The binder covered a stretch of β-strands and their adjoining loops on an anti-sigma regulatory factor from Amycolatopsis. The binder was a nanobody, a single antibody domain with three variable loops (CDR1, CDR2 and CDR3) on a framework. Every complex described here was modelled, so the outcomes are predictions rather than measurements.

Target sequence: MRSAFEELVPALAGEVALLRRKLRGWLDALPLDPNSKDDITIATYEAMANTAVHAYPGRQGWVRLYADWAGDAISVTVTDTGDGIPATRSRADKPPSGGRGLSLIDEVTDQMTVETGAHGTRVAMVWRPAALRQNTAS

Starting nanobody: EVQLQESGGGLVQAGGSLRLSCAASGSTSGIDVMGWYRQAPGKQREVVAVISRAGVIAYVDSVKGRFTISRDNAKNTVYLQMNSLKPEDTAVYYCNVYDEDSYFSEEWGKGTLVTVSS

This is the structural model for those sequences.
């Protein structure tokens, strides 16, 4: 079974909130347990919200959400073309929002990859929930 | 590398129409998102409309229903049809492309001035 979801919106808090609801609608059509839907929704929303708040100082840009279900995995990629995430290791100067956002995403994903630089950020996330394996094994 | 060639700007009276074009040349095989930004005097550059290779479109609210973005993937060209123009649409309009195959390649056009007189 394969299903995909792609949306592109202006990187604004209201647009990101609406896109979260569309993502949840797409997830509700998949054979997922409630905890997996919650984890995917929370991680994806944090990634998109970081874009709306931080990615585009001095201009207003876009964010793209791509989600794909193939086999026993769900992958989600959030992309922007903003200024990138600072590569500092210390969170002392911004521990509540910046560090918490990526830490939260990492805590609730099975695998997270962040590619970031002066030309933008791509947050790629993967889940392999047991509900998908049990359904495909039956 | 990618080179962008914009055309279609100019002076128009309120209520009028313009069509912007931007052709991409060079290393274009990885271009995914194409679109238009604008910058009015004293304001930040803002996204106006963008379109992915798959045809997924976003507009800023202030232009919805008046502007239409389209692209021709074979020509690597993006278009912006601007109808019912208002004085507040006056800005320099910039073509922008985003290449997803490599590392975040984003390119900007030089901009084309659109002036809407009342």
């Amino acid at each position: 079974m394969r299903s995909a979801f792609e949306e592109l919106v202006p990187a604004l808090a209201g647009e990101v909130a609406l896109l979260r609801r569309k993502l949840r609608g797409w997830l509700d059509a998949l054979p997922l347990d409630p905890n997996s839907k919650d984890d995917i929704t929370i991680a994806t929303y944090e990634a998109m919200a970081n874009t709306a708040v931080h990615a585009y100082p001095g201009r207003q840009g876009w964010v793209r959400l791509y989600a794909d279900w193939a086999g026993d995995a769900i992958s989600v990629t959030v992309t922007d073309t903003g200024d990138g995430i600072p590569a500092t290791r210390s969170r002392a100067d911004k521990p509540p929002s910046g560090g918490r956002g990526l830490s939260l995403i990492d805590e609730v994903t099975d695998q997270m990859t962040v590619e970031t630089g002066a030309h933008g950020t791509r947050v790629a996330m993967v889940w392999r929930p047991a509900a998908l394996r049990q359904n495909t094994a039956s | 590398e990618v080179q962008l060639q914009e055309s279609g700007g100019g002076l128009v009276q309120a209520g009028g129409s313009l069509r912007l074009s931007c052709a991409a040349s060079g290393s274009t095989s990885g271009i995914d998102v194409m679109g238009w930004y604008r910058q009015a005097p004293g304001k930040q550059r803002e996204v106006v409309a963008v379109i992915s290779r798959a045809g997924v479109i976003a507009y800023v609210d202030s232009v919805k229903g008046r502007f239409t973005i389209s692209r021709d993937n074979a020509k690597n060209t993006v278009y912006l049809q601007m109808n019912s123009l208002k004085p507040e649409d006056t800005a320099v309009y910039y073509c922008n492309v985003y290449d997803e195959d490599s590392y975040f390649s984003e390119e900007w056009g030089k901009g084309t001035l659109v002036t809407v007189s009342s």

Residues are numbered sequentially along each chain, without an antibody numbering scheme. At the start, CDR2 lay along the target strand from E6 to P10, and the framework met the target loop around Q60. CDR1 and CDR3 reached the target's W62 and R64, with CDR3 continuing over T79, T81 and R122. Each step altered the template, meaning the best design up to that point.

## Step 1: A58M and S105T

The binder's A58, in CDR2, rested against the target's L8 and V9, while S105 in CDR3 had no lasting contact. The variant ranked better and became the template.

M58 kept the alanine's contacts and extended to the target's P10. T105 stayed out of contact, and the binder's F104 slipped off the target's H119 and T121. Methionine's long, flexible side chain probably covered more of the nonpolar strand, although the two replacements were not tested separately.

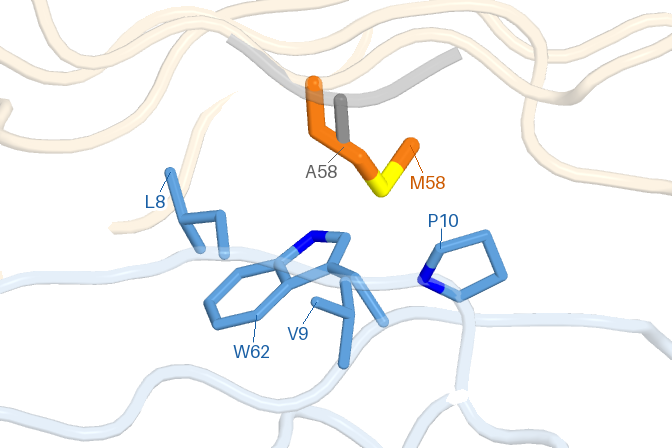
A58M beside target L8, V9, P10 and W62, with the old side chain gray, the new one orange and the target's residues blue. Only one of the repeated predictions is pictured each time, with dashes for its possible hydrogen bonds; a bond that most other predictions lack is treated as absent in the text.

## Step 2: V56L and Y98S

In CDR2, V56 touched the target's E6 and E7. In CDR3, Y98 lay against the target's W62, T79 and T81. The calculation strongly disfavored this pair of replacements.

No reliable binding geometry emerged. Serine cannot cover the surface that an aromatic ring does, so a gap beside the target's W62 is a plausible cause, though the longer leucine may have contributed.

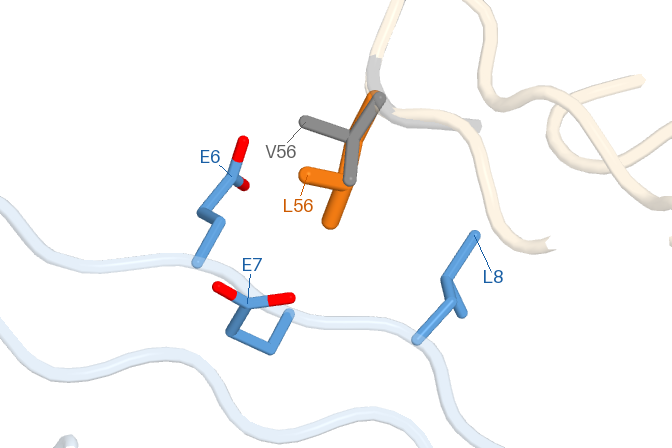
V56L with target E6, E7 and L8.

## Step 3: Y98G and T105N

Binder Y98, with its ring against the target's W62, T79 and T81, became glycine, and the non-contacting T105 became asparagine. This design ranked far worse than the template.

The model again could not place the binder with confidence. Glycine removes the side chain entirely and loosens the backbone. Since position 105 had no steady partner, the missing ring was the likelier explanation.

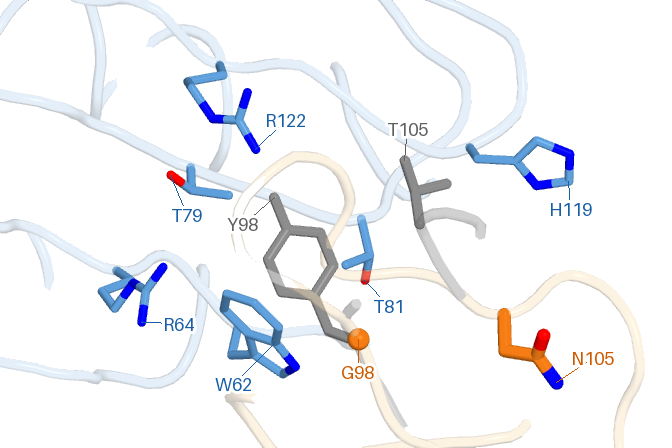
Y98G and T105N laid onto the earlier design's pose, near target W62, T79 and T81.

## Step 4: V33W and A54N

The binder's V33, in CDR1, touched the target's W62, and A54 in CDR2 only grazed the target's E6. The variant underperformed in silico.

W33 reached the target's W62, R64 and T79, and N54 hydrogen-bonded to E6. Binder Y37 and M58 also gained contact with W62. However, binder Y98 lost it, and the backbone hydrogen bond from binder R45 to target Q60 disappeared. The bulky tryptophan may have displaced its neighbors, a reminder that new contacts can come at the expense of existing ones.

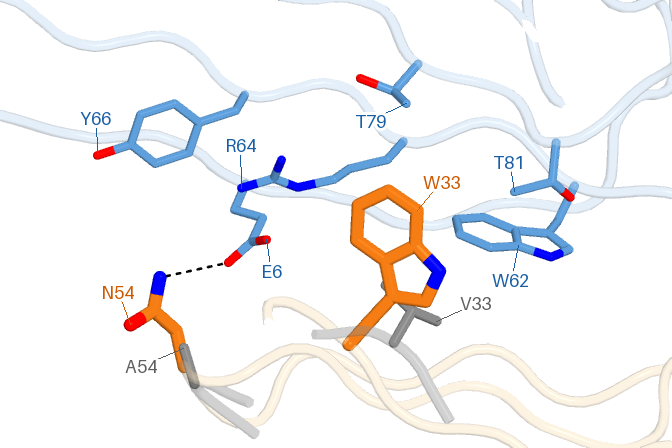
V33W and A54N among target E6, W62, R64 and T79.

## Step 5: V50R and E106V

V50 in CDR2 sat against the target's L8 and W62. E106 in CDR3 formed a salt bridge with the target's R59 and a hydrogen bond with T81. Replacing both was predicted to be severely damaging.

The complex had no dependable arrangement. Arginine would bring a long, charged side chain into a nonpolar patch, while valine could make neither of the glutamate's polar bonds. Either might account for the result.

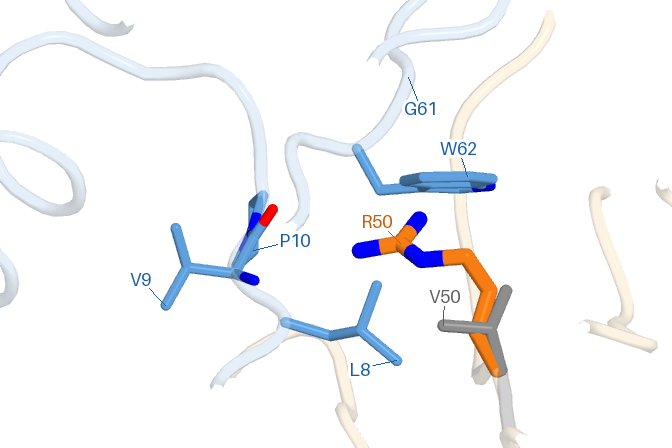
V50R laid onto the earlier design's pose, beside target L8, P10 and W62.

## Step 6: Y98F and F104L

Both replacements fell in CDR3, where Y98 lay on the target's W62, T79 and T81 and F104 no longer had a steady partner. The variant outperformed the template by a wide margin in silico and took its place, carrying M58 and T105 along.

F98 kept the tyrosine's packing, and L104 settled against the target's T81. In the framework, Y37 hydrogen-bonded to the target's W62 and Q44 to the backbone of P57. There were apparent costs: binder E106 lost its salt bridge to target R59, binder R45 lost its backbone bond to Q60, and binder D32 approached the like-charged E6.

Removing the hydroxyl may have spared a polar group from burial, and leucine may have fitted the surface more closely. Neither replacement could be credited alone.

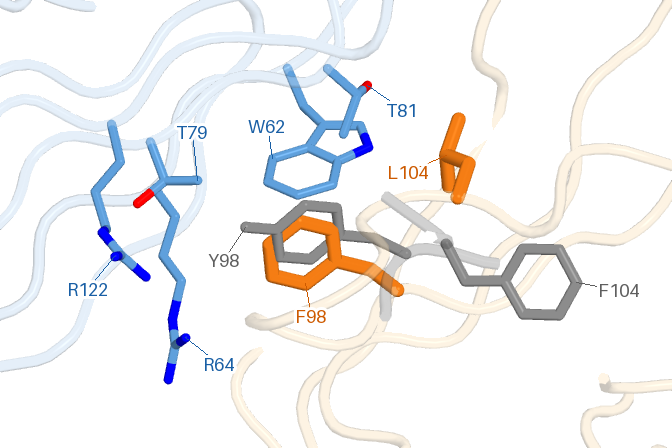
Y98F and F104L with target W62, T79 and T81.

## Step 7: V56R and F98M

Binder V56 now touched the target's E6, E7 and L8, while F98 covered W62, T79 and T81. The new design ranked worse.

R56 made a salt bridge with the target's E7 and a hydrogen bond to the backbone of E6. M98 retained only W62, and although binder S102 picked up T79, binder E100 lost its salt bridges to the target's R64 and R122. A flexible chain probably supported CDR3 less well than a flat ring, outweighing any benefit from the new charge pair.

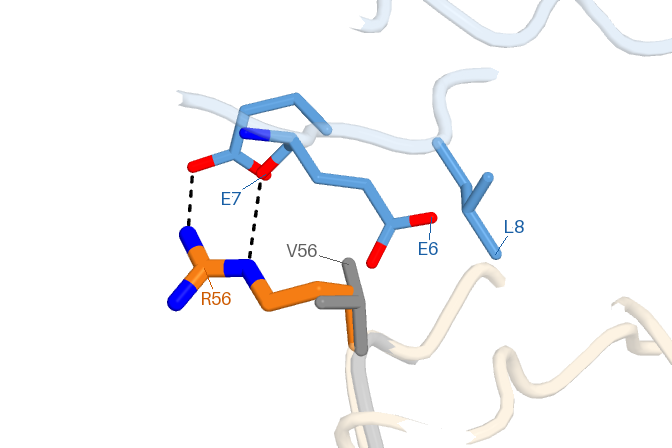
V56R with target E6, E7 and L8.

## Step 8: M58L and E100W

The binder's M58 spanned the target's L8, V9, P10 and W62, and E100 in CDR3 paired with the target's R64 and R122. These replacements were expected to hurt greatly.

No trustworthy complex was obtained. Tryptophan would leave both arginines without their acidic partner and add considerable bulk. Branched leucine might also have lacked methionine's reach.

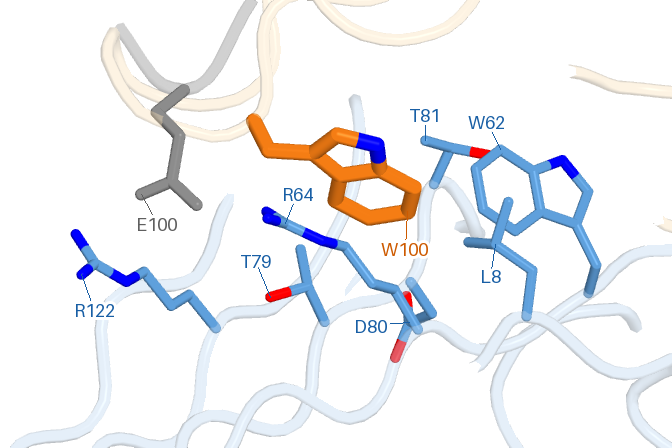
E100W near target R64, T79 and R122.

## Step 9: I51T and Y103F

I51 in CDR2 only brushed the target's L8. Y103 in CDR3 lay over the target's T79 and H119 to T121, and hydrogen-bonded to the backbone of R122. The calculation disfavored the variant.

T51 remained marginal. F103 still packed in the same region, now including the target's E115 and R122, but the hydrogen bond was gone. Binder E100 gained hydrogen bonds, while L104 left the target's T81. The tyrosine hydroxyl may have anchored the loop, though threonine could also have disturbed the nanobody's own packing.

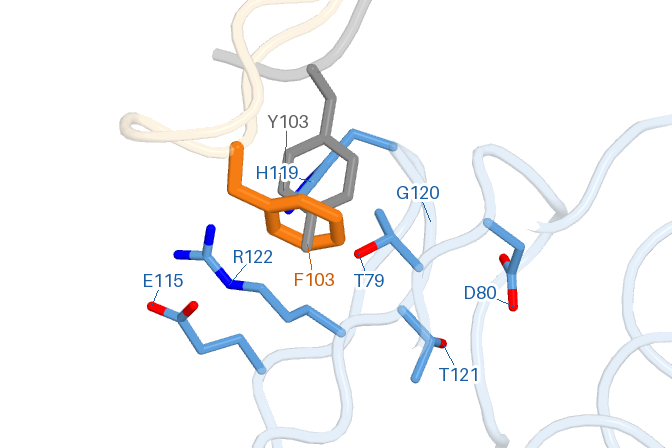
Y103F with the old binder laid onto the new pose, near target T79, E115, G120 and R122.

## Step 10: F98W and E100D

The ring of binder F98, against the target's W62, T79 and T81, was enlarged. Binder E100, bridging the target's R64 and R122, was shortened. The variant ranked far below the template.

The contacts did little to explain this. W98 touched the same residues, D100 kept both salt bridges and added a backbone hydrogen bond to R122, and binder Y103 merely lost the target's H119. The same partners may have been reached with a more strained geometry.

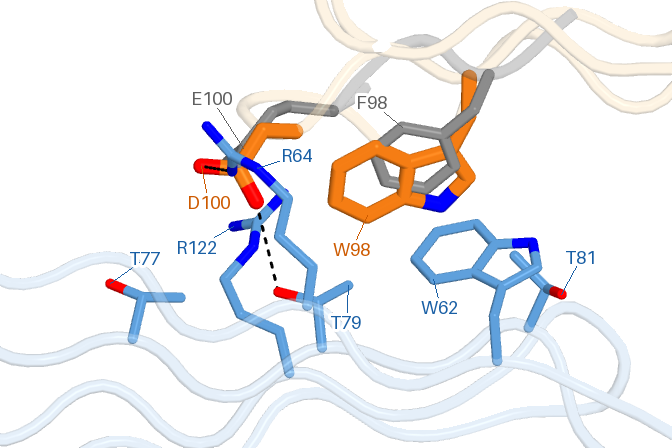
F98W and E100D with target W62, R64, T79, T81 and R122.

## Step 11: V33S and F98L

By now binder V33 made only glancing contact with the target's W62, whereas F98 packed on it and on T79 and T81. The pair was predicted to be highly damaging.

The binder's placement became uncertain. Leucine is nonpolar but lacks a broad, flat face, which suggests that hydrophobicity alone was insufficient at position 98. Serine may also have weakened the packing around it.

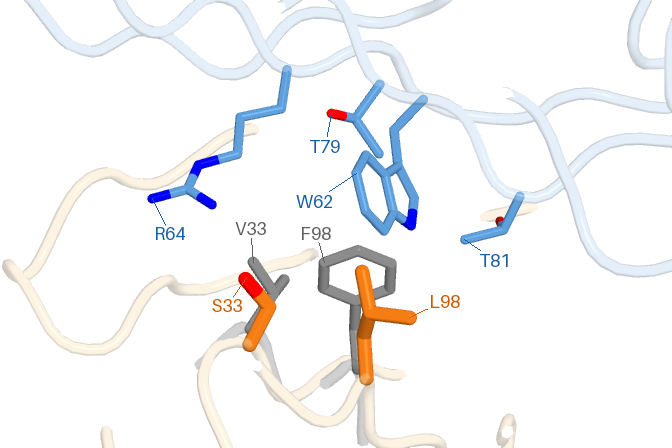
F98L and V33S laid onto the earlier design's pose, near target W62, R64, T79 and T81.

## Step 12: V33W and S52I

Binder V33, at the edge of the target's W62, again became tryptophan. S52 in CDR2, which hydrogen-bonded to the target's E6, became isoleucine. The design underperformed badly in silico.

There was no credible complex to inspect. Isoleucine cannot supply serine's hydrogen bond, and the two larger side chains may have crowded the interface.

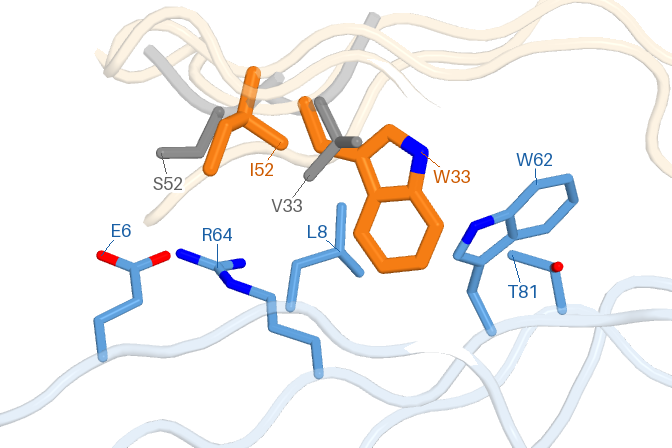
V33W and S52I near target E6, L8 and W62.

## Step 13: V50S and Y103W

The binder's V50 packed against the target's L8 and W62. Its Y103 covered T79 and H119 to T121 while bonding to the backbone of R122. The calculation came out strongly against this variant.

S50 lost the target's L8 and scarcely reached W62. W103 shifted toward the target's E115 to G117, hydrogen-bonding to E115 instead of R122. Framework Q44 and E46 also lost their hydrogen bonds to the target backbone at P57 and Q60. An underfilled patch and an oversized ring may together have shifted the binder.

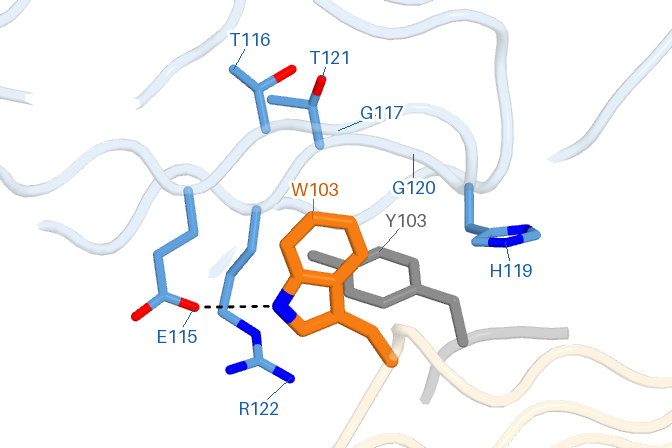
Y103W with target E115, T116, G117, H119, G120 and R122.

## Step 14: V50P and Y59D

Both positions lay in CDR2, with V50 against the target's L8 and W62 and Y59 just grazing P10. The variant ranked much worse.

P50 kept the target's W62 but lost L8, and D59 stayed peripheral. CDR3 gained contacts with the target's T79 and E115, but the same framework hydrogen bonds broke as in the previous step. Proline may have distorted the binder's strand, and the loss of L8 in both steps suggests that this contact helped seat the nanobody.

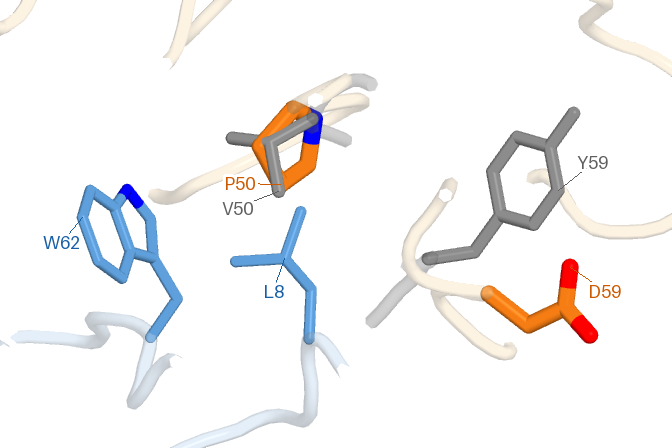
V50P and Y59D with target L8 and W62.

## Step 15: Y59V and F98Y

Binder Y59, lightly touching the target's P10, became valine. F98, on the target's W62, T79 and T81, returned to tyrosine. The changes were expected to hurt.

V59 had no steady contact. Y98 kept the target's W62 and T79 but lost T81, and binder Y103 lost its hydrogen bond to R122. This fitted the idea from step 6 that a hydroxyl was unhelpful at position 98, although Y59V prevented a clean comparison.

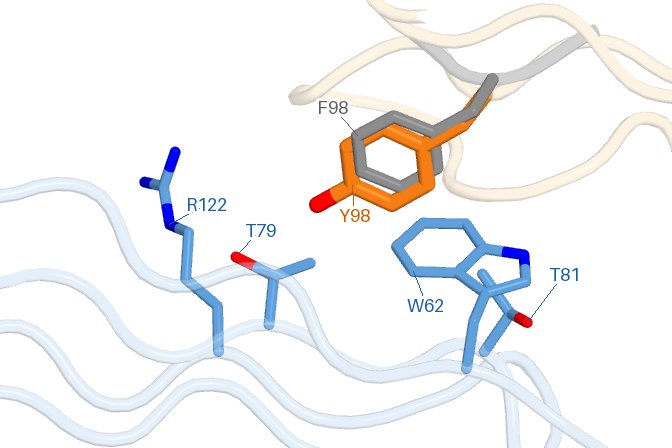
F98Y with target W62, T79, T81 and R122.

## Step 16: V50F and S52K

Two small CDR2 residues were enlarged: V50, against the target's L8 and W62, and S52, hydrogen-bonded to its E6. The variant was heavily disfavored by the calculation.

The model found no convincing way to dock it. Phenylalanine suits a nonpolar patch and lysine could pair with glutamate, but there may have been too little room for them.

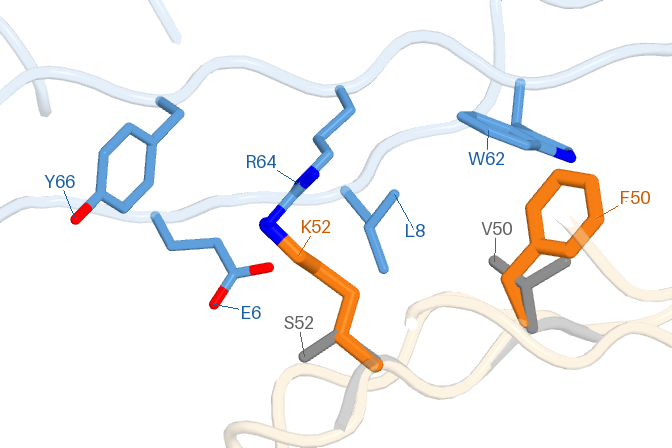
V50F and S52K laid onto the earlier design's pose, near target E6, L8 and W62.

## Step 17: M58A and Y103N

Binder M58, covering the target's L8 to P10 and W62, returned to alanine. Y103, spread over the target's T79 and H119 to T121 and bonded to R122, became asparagine. This design ranked far worse.

No well-defined complex remained. Alanine had been compatible with the starting complex, so losing the ring at 103, alone or together with the methionine, was the likelier cause.

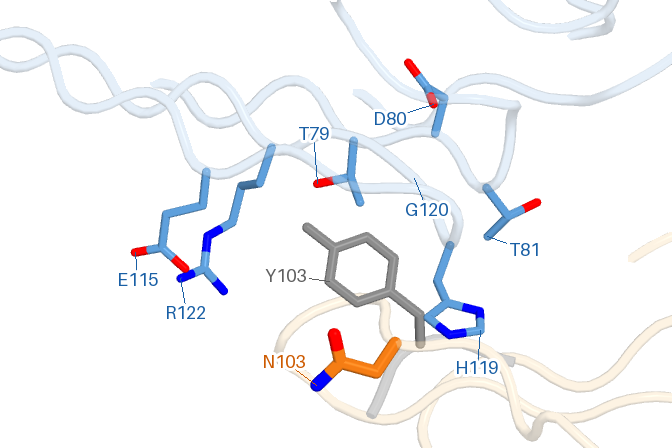
Y103N laid onto the earlier design's pose, near target T79, H119, G120 and R122.

## What the target wants from a binder

The best design overall came from step 6 and carried A58M, Y98F, F104L and S105T. It ranked far better than the starting nanobody, and its interface was predicted with confidence.

Final nanobody: EVQLQESGGGLVQAGGSLRLSCAASGSTSGIDVMGWYRQAPGKQREVVAVISRAGVIMYVDSVKGRFTISRDNAKNTVYLQMNSLKPEDTAVYYCNVFDEDSYLTEEWGKGTLVTVSS

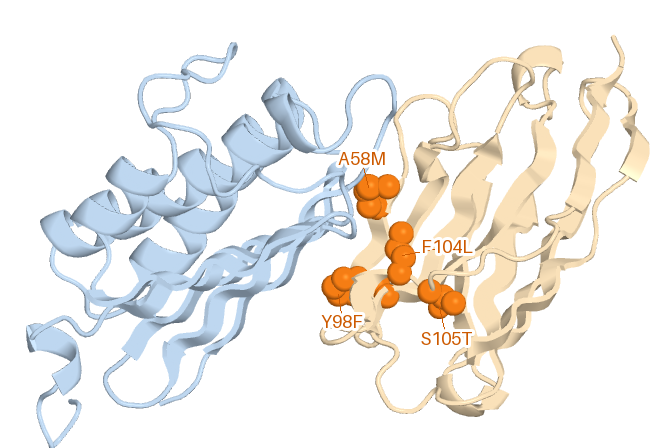
The whole final complex, with the target pale blue, the binder pale orange and the side chains that differ from the start shown as orange spheres.

Because replacements came in pairs, the preferences at single positions remain inferences. The predictions favored nonpolar cover over the target's L8 to P10 and W62, supplied by a compact valine at binder position 50 and a long methionine at 58. They favored phenylalanine at 98, against the target's W62, T79 and T81, with leucine at 104 beside T81.

Around this center, the favored design kept specific polar partners: binder E100 for the target's R64 and R122, D32 for R64, S52 for E6, and Y103 for the backbone of R122. Framework Y37 bonded to the target's W62, while Q44, E46 and V47 held the backbone of the loop from P57 to Q60.

The predictions argued against non-aromatic or oversized residues at binder position 98, tryptophan at 33, and departures from valine at 50, serine at 52, glutamate at 100 or tyrosine at 103. An added salt bridge or a larger side chain was not enough when the surrounding contacts gave way.